A nanobody against an S23 ribosomal protein

The target is the S23 ribosomal protein from the Microgenomates group: MPGNRGIWICLKRSYNSHAIGIQWAYNCYAMVNRYEDLEIYQISVEIAVEVYKLTKKFPRQEIYGITDQLKRAVTSIGANIAEGFGRFYYKDKLVFFYHSRGSLFEVKHFLEIAFRMGYITEEEKNNLFVKLNNLSVKLNNFISSIGKQ

The starting binder is a nanobody, numbered sequentially along its chain: QVQLQQSGGGLVQAGGSLRLSCAASGRTSDIDRMGWFRQAPGKEREFVGGIRWSFGTTTYADSVRGRFTISRDDAKATVYLQMNSLKPEDTAVYYCATGDLGLVFSFEEAYDIWGQGTQVTVSS

Predicted starting complex, target first:
């Protein structure tokens, strides 16, 4: 396919009409040319680094268990954002952005297990949950804002 | 919702320093990030730098990297722009801004709450 193609950011805006209630309009206002410039990508990397540091204290018996699973899930958040960005067709992009969202929930699952196993404190879990929930909201907003091609 | 009140600014000689403040009031627990922009006479508004609130991560435009530093005071819900080694080309009205869409720091369209602006003038 020719040329560098970014993702248009579009806001679905509501407006009111006395005859039919709330209606929706779609306004595209900016183009993102590099996935590295997306805050959802930057945040996903920041969270992944925190999780990697956190797993350093996990028991060695978990190297191929929850440590491996948690690292795979948390790195997949950003990897799927990058892959979705690189896909040409809108429907292909969405598959990967939804996979990123799925991986985000997997991270929460494994952090809960790590907490129940005593590998992390409740404070450590909750700190990451706040960051993951923030990322989840931003990811949902991003998915809703992508211009259909 | 959130209101932004700026302070600082003024006239300074080239090579000097200034610190701008941007104090948030209202629902400050909703602050996700803060961006700094500037607009010189006859030019379009440009991104200067920003801070991601929960992570403390900062980013800067190339033109100010190494000279400007963004910091925050969580207790006061206030962001500071420390401007060092000022040049005449830094003369502009400086704006702080916030928004919850958070797509790219440099996209001013993603910021929906803006401070009133403060003039910085750097004399040669």

All structures and outcomes here come from computational prediction, and none has been measured in an experiment.

Round 1. The first replacement is Phe107→Gln, in the binder's CDR3, where the ring rests against Ala30 and Val32 on a strand of the target. The change is predicted to be neutral, so the starting design remains the baseline. Glutamine only grazes Ala30, which suggests that the ring's hydrophobic contact with this strand contributes little.

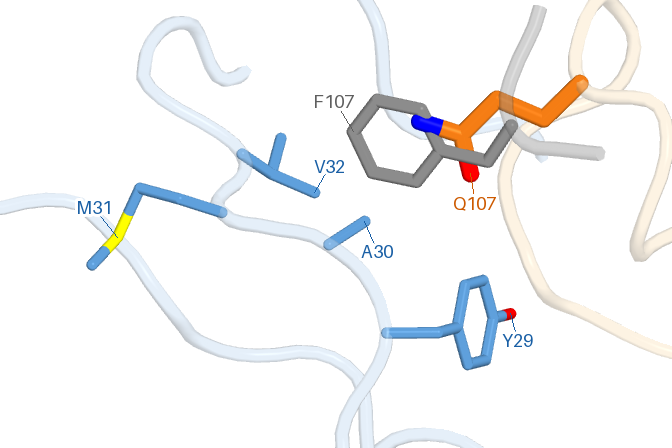
Phe107→Gln beside target residues Tyr29 to Val32, with the old side chain gray, the new one orange and the target's residues blue. The close-ups each come from a single predicted structure, whose polar contacts are dashed; a bond that most other predictions lack is treated as absent in the text.

Round 2. Four CDR3 positions change together in Leu101→Thr/Gly102→Pro/Phe105→Ile/Phe107→Pro. Leu101 and Gly102 brush the target near Asn141, Glu39 and Lys138, while Phe105 lies against its Glu39 and Phe107 against its Ala30 and Val32. The set is predicted to impair binding severely and is dropped. No reliable pose emerges. Two prolines could well distort the loop, but no single replacement can be blamed.

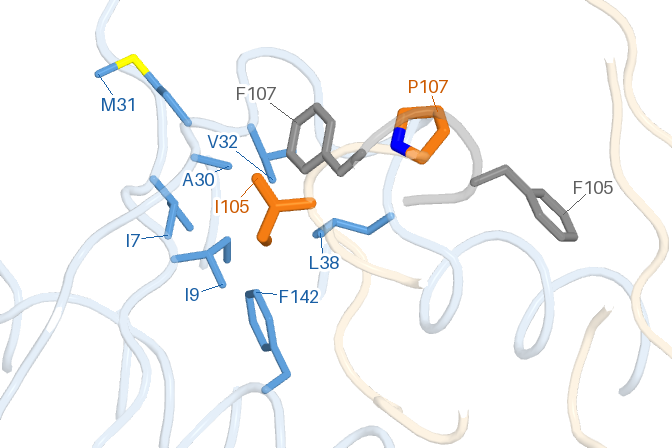
Phe105→Ile and Phe107→Pro, with the variant laid onto the baseline pose near target Ile9, Ala30, Val32 and Leu38.

Round 3. Leu103→Lys alters a CDR3 residue whose side chain sits against target Ile9 and Phe142 and whose main chain hydrogen-bonds to that of target Glu39. The predicted effect is negative, and leucine stays. The variant cannot be placed with confidence, perhaps because a charged amine is costly to bury between two nonpolar side chains.

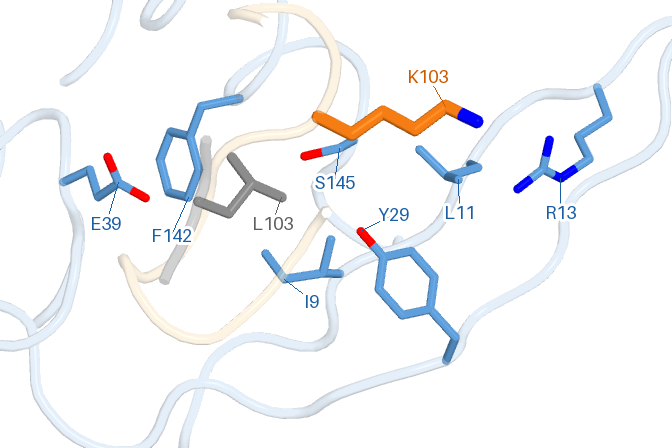
Leu103→Lys, overlaid on the baseline pose among target Ile9, Tyr29, Glu39, Phe142 and Ser145.

Round 4. Leu103→Phe puts an aromatic ring at the same spot, where leucine meets target Ile9 and Phe142. This is predicted to strengthen binding, and the variant becomes the baseline. Phenylalanine keeps those contacts and the main-chain bond to Glu39, and it also reaches Asn141 and Ser145 on the target helix. The broader, flatter side chain probably fills space that leucine leaves open.

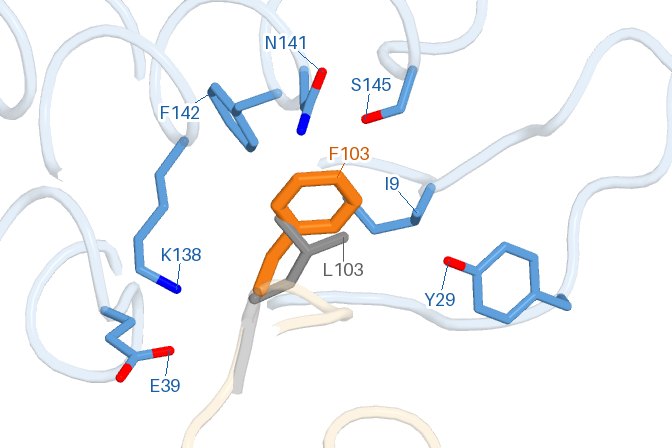
Leu103→Phe with target Ile9, Glu39, Asn141, Phe142 and Ser145.

Round 5. Asp100→Asn removes a negative charge from CDR3, at a position in only glancing contact with target Lys138. The replacement is computed to be strongly unfavorable and is not kept. Asparagine finds no stable partner, and over in CDR2 the hydrogen bond from Thr57 to target Glu46 disappears. A weaker attraction to the lysine may contribute, though so marginal a contact hardly explains the size of the effect.

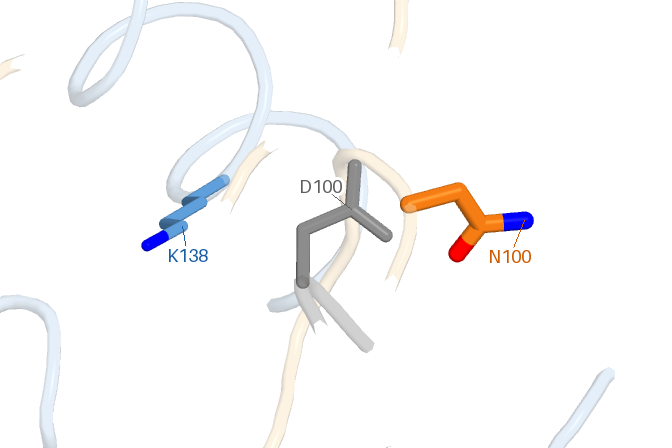
Asp100→Asn next to target Lys138.

Round 6. In CDR2, Thr57→Leu replaces a side chain that both leans on target Glu46 and hydrogen-bonds to it. Binding is predicted to weaken greatly, so the baseline is unchanged. Leucine still touches Glu46 but has no hydroxyl to offer the carboxylate. The lost bond may be part of the cost in this particular setting.

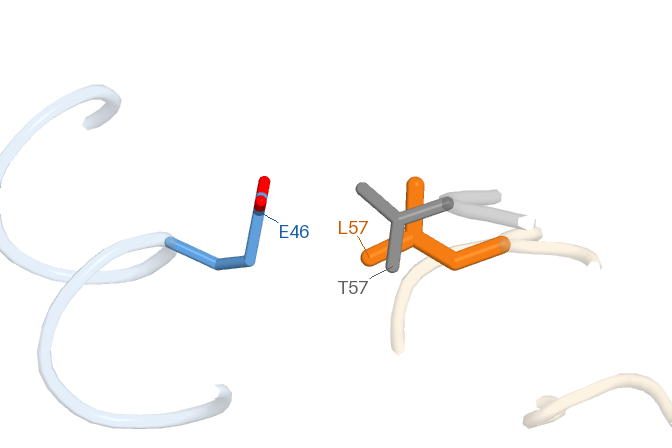
Thr57→Leu against target Glu46.

Round 7. Arg52→Lys/Phe55→Leu/Gly102→Tyr/Phe105→Lys spans CDR2 and CDR3. Arg52 forms salt bridges with target Glu39 and Glu46, hydrogen-bonds to Gln42 and contacts Ile43, while Phe55 covers the target's Ile43, Glu46, Ile47, Glu50 and Lys131. Gly102 and Phe105 only skim the area around Glu39. The combination is predicted to be highly deleterious and is discarded. It yields no trustworthy complex. Lysine keeps arginine's charge without its branched array of donors, and leucine offers less surface than phenylalanine, but the two CDR3 changes could matter as much.

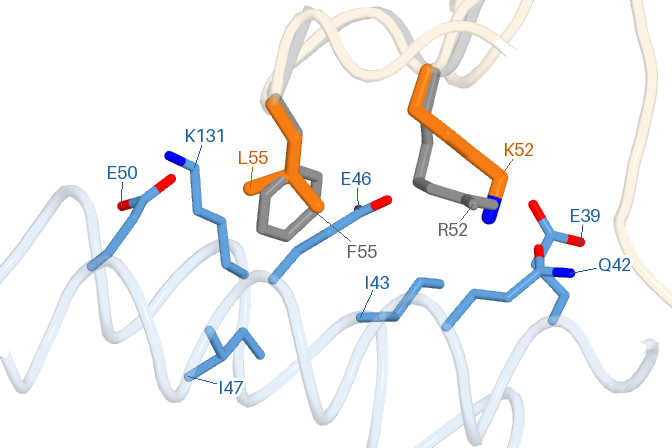
Arg52→Lys and Phe55→Leu, superposed on the baseline pose by target Glu39, Gln42, Ile43, Glu46, Ile47 and Lys131.

Round 8. Phe107→Arg returns to the target strand, where the ring in this baseline touches Ala30. The predicted effect is strongly negative, and phenylalanine is retained. The binder no longer settles into a convincing pose. Since glutamine was tolerated here, the difficulty may lie in fitting a long, charged side chain into this version of the loop, although there are no contacts to confirm that.

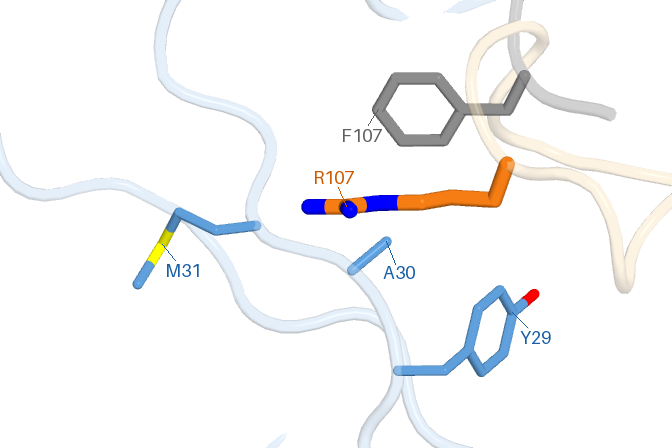
Phe107→Arg beside target Tyr29, Ala30 and Met31.

Round 9. Next comes Thr57→Leu/Asp100→Asn/Phe103→His/Phe107→Arg. Beforehand, Thr57 bonds to target Glu46, Asp100 grazes Lys138, Phe103 sits among Ile9, Asn141, Phe142 and Ser145, and Phe107 rests on Ala30. Together the replacements are predicted to improve binding, and all four enter the baseline. His103 preserves the ring's contacts and adds a hydrogen bond to target Ser145, while Arg107 bonds to the backbone of target Met31. Leu57 stays against Glu46, and Asn100 has no lasting partner. In CDR2, Arg52 and Phe55 let go of target Glu46, and Phe55 picks up Asn134. Three of these replacements were each computed to be very unfavorable alone, so their effects evidently depend on one another or on the histidine. The new hydrogen bonds may support a somewhat different fit, but the gain belongs to the set.

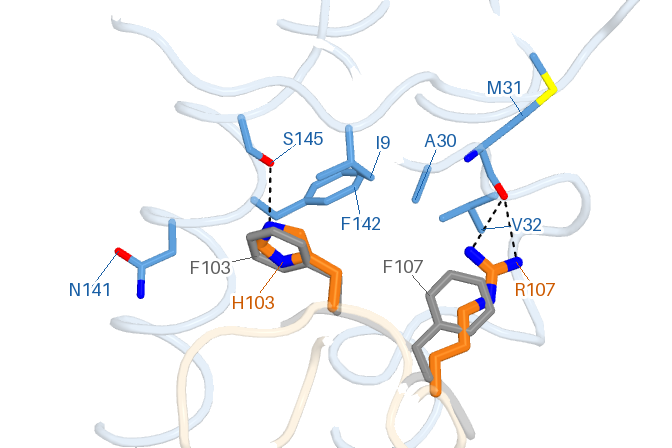
Phe103→His and Phe107→Arg with target Ile9, Ala30, Met31, Asn141, Phe142 and Ser145.

Round 10. Arg52→Tyr/Ser54→Thr/Phe55→Leu/Glu109→Gln falls mostly on CDR2. Arg52 pairs with target Glu39 and bonds to Gln42, Ser54 lies just within reach of Val130 and Lys131, and Phe55 spans Ile43, Ile47, Lys131 and Asn134. In CDR3, Glu109 rests on target Tyr29. The variant is predicted to weaken binding sharply and is set aside. Tyrosine keeps a bond to Gln42 but cannot form the salt bridge, and Thr54 remains peripheral. Leu55 loses Ile47 and Asn134, Gln109 leaves Tyr29, and the binder's Phe105 slips off Glu39. Any of these losses could contribute.

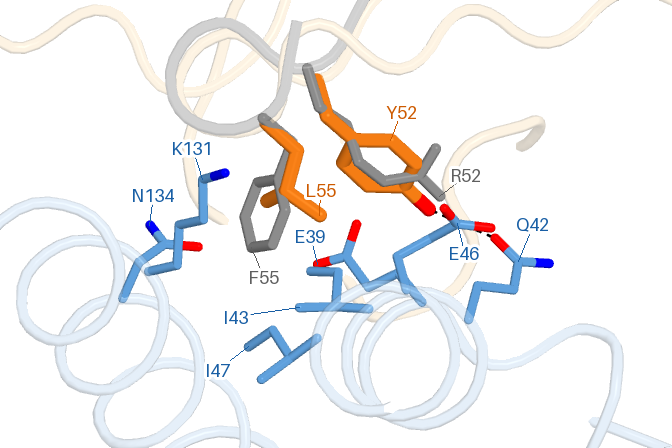
Phe55→Leu and Arg52→Tyr facing target Glu39, Gln42, Ile43, Ile47, Lys131 and Asn134.

Round 11. Leu57→Gln puts a polar side chain where leucine lies against target Glu46. The change is computed to be unfavorable, and leucine is kept. Glutamine does hydrogen-bond to Glu46, while the binder's Phe55 loses touch with target Asn134. Taken with round 6, this suggests that a bond to Glu46 is not valuable in itself, and that the preferred residue at 57 depends on how the rest of the binder sits.

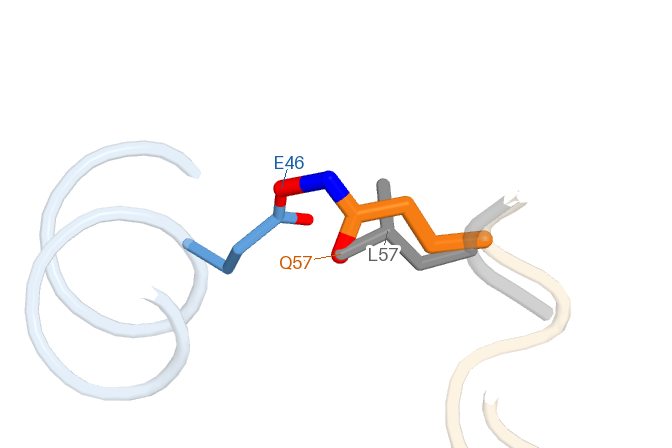
Leu57→Gln against target Glu46.

Round 12. Phe55→Thr shrinks the CDR2 side chain that bridges two target helices, with Ile43 and Ile47 on one and Lys131 and Asn134 on the other. It is predicted to impair binding and is not carried forward. Threonine retains Lys131 and hydrogen-bonds to Glu46, and the binder's Arg52 regains its salt bridge to that glutamate. These polar gains apparently do not make up for uncovering the two isoleucines.

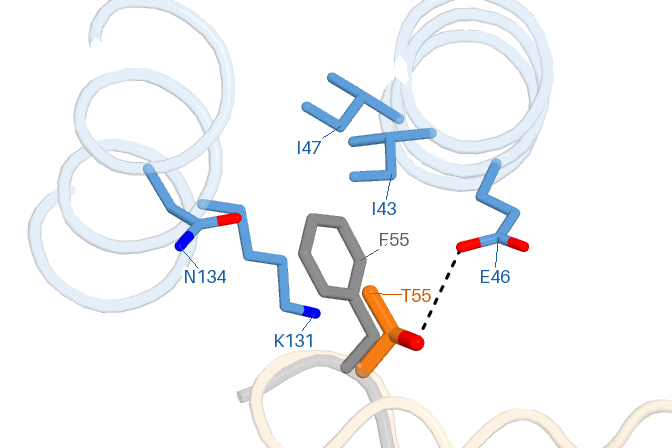
Phe55→Thr among target Ile43, Glu46, Ile47, Lys131 and Asn134.

Round 13. Arg33→Ser takes out a CDR1 charge that forms a salt bridge with target Glu39 but also sits near the like-charged Lys138. The predicted effect is large and negative, so arginine stays. With serine, no dependable pose is found. The pairing with Glu39 probably helps fix the binder in place and outweighs any repulsion from the lysine.

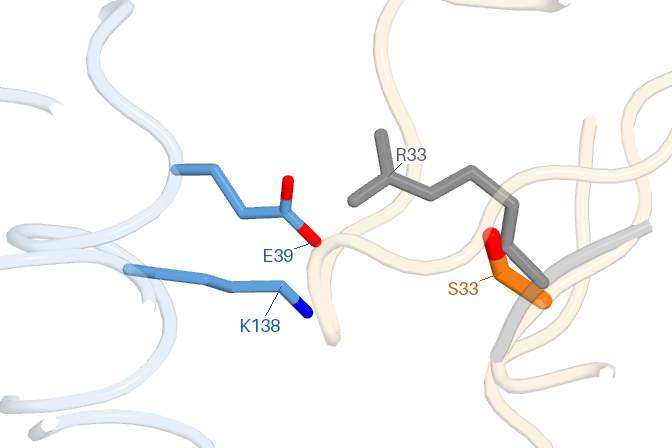
Arg33→Ser, laid onto the baseline pose near target Glu39 and Lys138.

Round 14. His103→Leu restores the starting residue in place of a ring that contacts target Ile9, Asn141, Phe142 and Ser145 and hydrogen-bonds to the serine. The reversion is predicted to be deleterious, and histidine remains. Leucine keeps Ile9, Phe142 and the main-chain bond to Glu39, and gains a backbone hydrogen bond with target Tyr29. However, it falls short of Asn141 and Ser145, and the neighboring binder residue Val104 loses target Val32. As in round 4, a ring that reaches further along the helix seems to fit better.

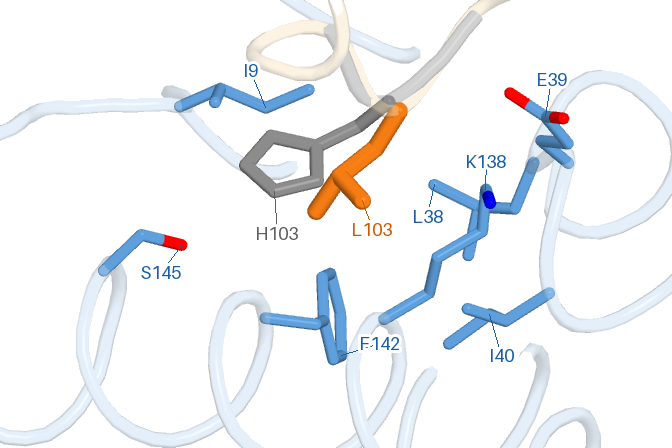
His103→Leu with target Ile9, Glu39, Lys138, Phe142 and Ser145.

Round 15. Asp32→Glu/Ser54→Gly/Phe55→Trp/Phe105→Ile involves all three loops. Asp32 forms a salt bridge with target Lys138 and a hydrogen bond with Asn134, close to the like-charged Glu39. Ser54 brushes Val130 and Lys131, Phe55 covers the isoleucine patch, and Phe105 leans on Glu39. The set is computed to be very unfavorable and leaves the baseline as it was. Glu32 keeps the salt bridge but misses Asn134, Gly54 makes no stable contact, and Ile105 still meets Glu39. Trp55 holds both isoleucines but trades Asn134 for Glu46, while Arg52 swaps its bond to Gln42 for a salt bridge with Glu46. The bulkier ring or the longer acid may shift the fit, though their effects cannot be separated.

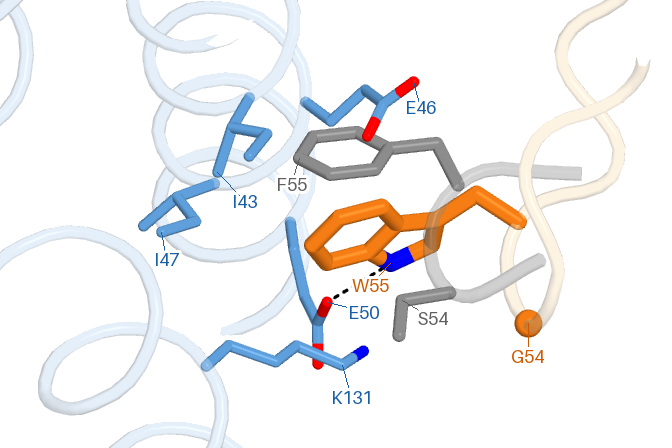
Phe55→Trp and Ser54→Gly, with the old binder laid onto the new pose by target Ile43, Glu46, Ile47, Glu50 and Lys131.

Round 16. Arg52→Thr/Ser54→Asn/Phe55→Leu/Leu57→Pro reworks CDR2, where Arg52 holds target Glu39 and Gln42, Ser54 skims Val130 and Lys131, Phe55 spans the two helices and Leu57 meets Glu46. Binding is predicted to weaken substantially, and none of the replacements is kept. Thr52, Asn54 and Pro57 make only faint contact, Leu55 again misses Ile47 and Asn134, and the binder's Phe105 comes away from Glu39. The likely cause is a loss of grip across the whole loop, including its salt bridge.

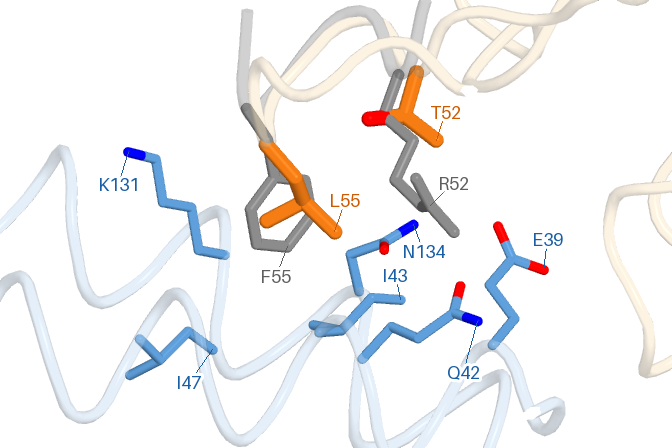
Phe55→Leu and Arg52→Thr opposite target Glu39, Gln42, Ile43, Ile47, Lys131 and Asn134.

Round 17. Leu101→Asp introduces a negative charge at a CDR3 position with no consistent target contact. It is predicted to be beneficial and joins the baseline. Aspartate lies against target Lys138 and hydrogen-bonds to Asn141, and the binder's Asn100 gains a backbone hydrogen bond with Lys138. A short polar side chain seems to suit this polar stretch of helix, enough to offset having the target's Glu39 nearby.

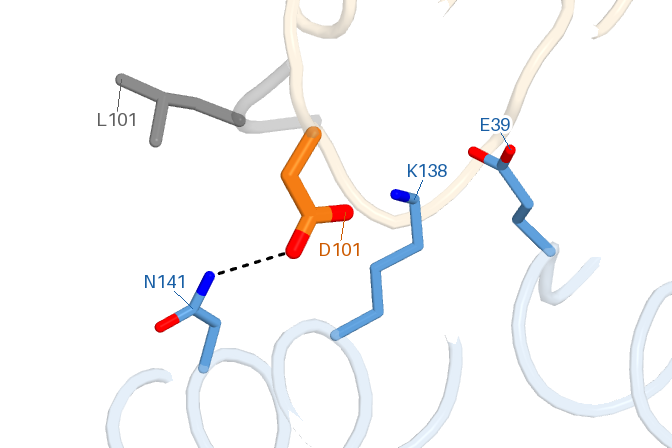
Leu101→Asp with target Glu39, Lys138 and Asn141.

Round 18. Phe55→Gln substitutes an amide for the ring, which now lies on target Ile43, Ile47 and Lys131. The predicted effect is negative, so phenylalanine stays. Glutamine keeps Ile43 and bonds to Asn134 but gives up Ile47 and Lys131. Arg52 and Ser54 gain contact with target Ile43 and Asn134, respectively, yet in CDR3 Asn100 and Asp101 lose their hold on Lys138 and Asn141. The ring may therefore help seat the whole binder as well as cover a hydrophobic patch.

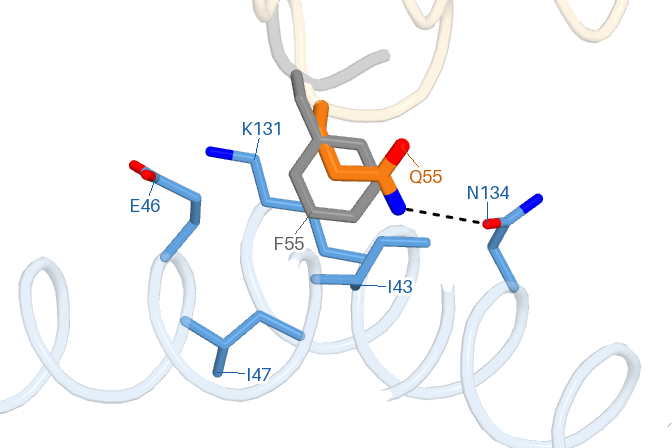
Phe55→Gln among target Ile43, Glu46, Ile47, Lys131 and Asn134.

The best design is the baseline from round 17, which differs from the start by Thr57→Leu/Asp100→Asn/Leu101→Asp/Leu103→His/Phe107→Arg. It is predicted to bind much more strongly than the starting nanobody, with a confidently modelled interface.

Its sequence is: QVQLQQSGGGLVQAGGSLRLSCAASGRTSDIDRMGWFRQAPGKEREFVGGIRWSFGLTTYADSVRGRFTISRDDAKATVYLQMNSLKPEDTAVYYCATGNDGHVFSREEAYDIWGQGTQVTVSS

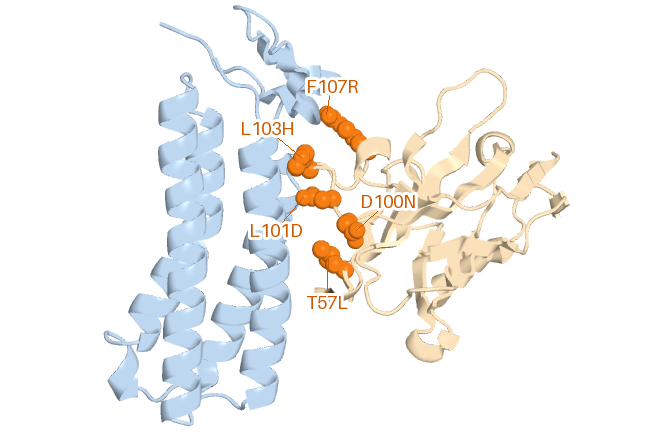
The whole final complex, with the target pale blue, the binder pale orange and the side chains that differ from the start as orange spheres.

The predictions favor a binder that surrounds the target's Glu39 with positive charge and sets a ring on the hydrophobic patch to either side. Arg33 and Arg52 supply the charge, with the case for Arg33 clearer because Arg52 was only replaced in combinations. Phenylalanine is preferred at binder position 55, over target Ile43 and Ile47. Position 103 is best served by a ring that reaches from target Ile9 and Phe142 to Asn141 and Ser145, as histidine and phenylalanine do, with its main chain bonded to Glu39. Along the target's Asn134, Lys138 and Asn141, short acidic side chains fit well, as Asp32 and Asp101 illustrate. Leu57, Asn100 and Arg107 are favored only as part of the set that brought in His103.

The same predictions argue against lysine at 103, small or polar residues at 55, removing the charge at 33, and giving up hydrophobic coverage for bonds to target Glu46. They also caution against judging a replacement outside its context, since changes computed to be unfavorable alone can belong to a favorable combination.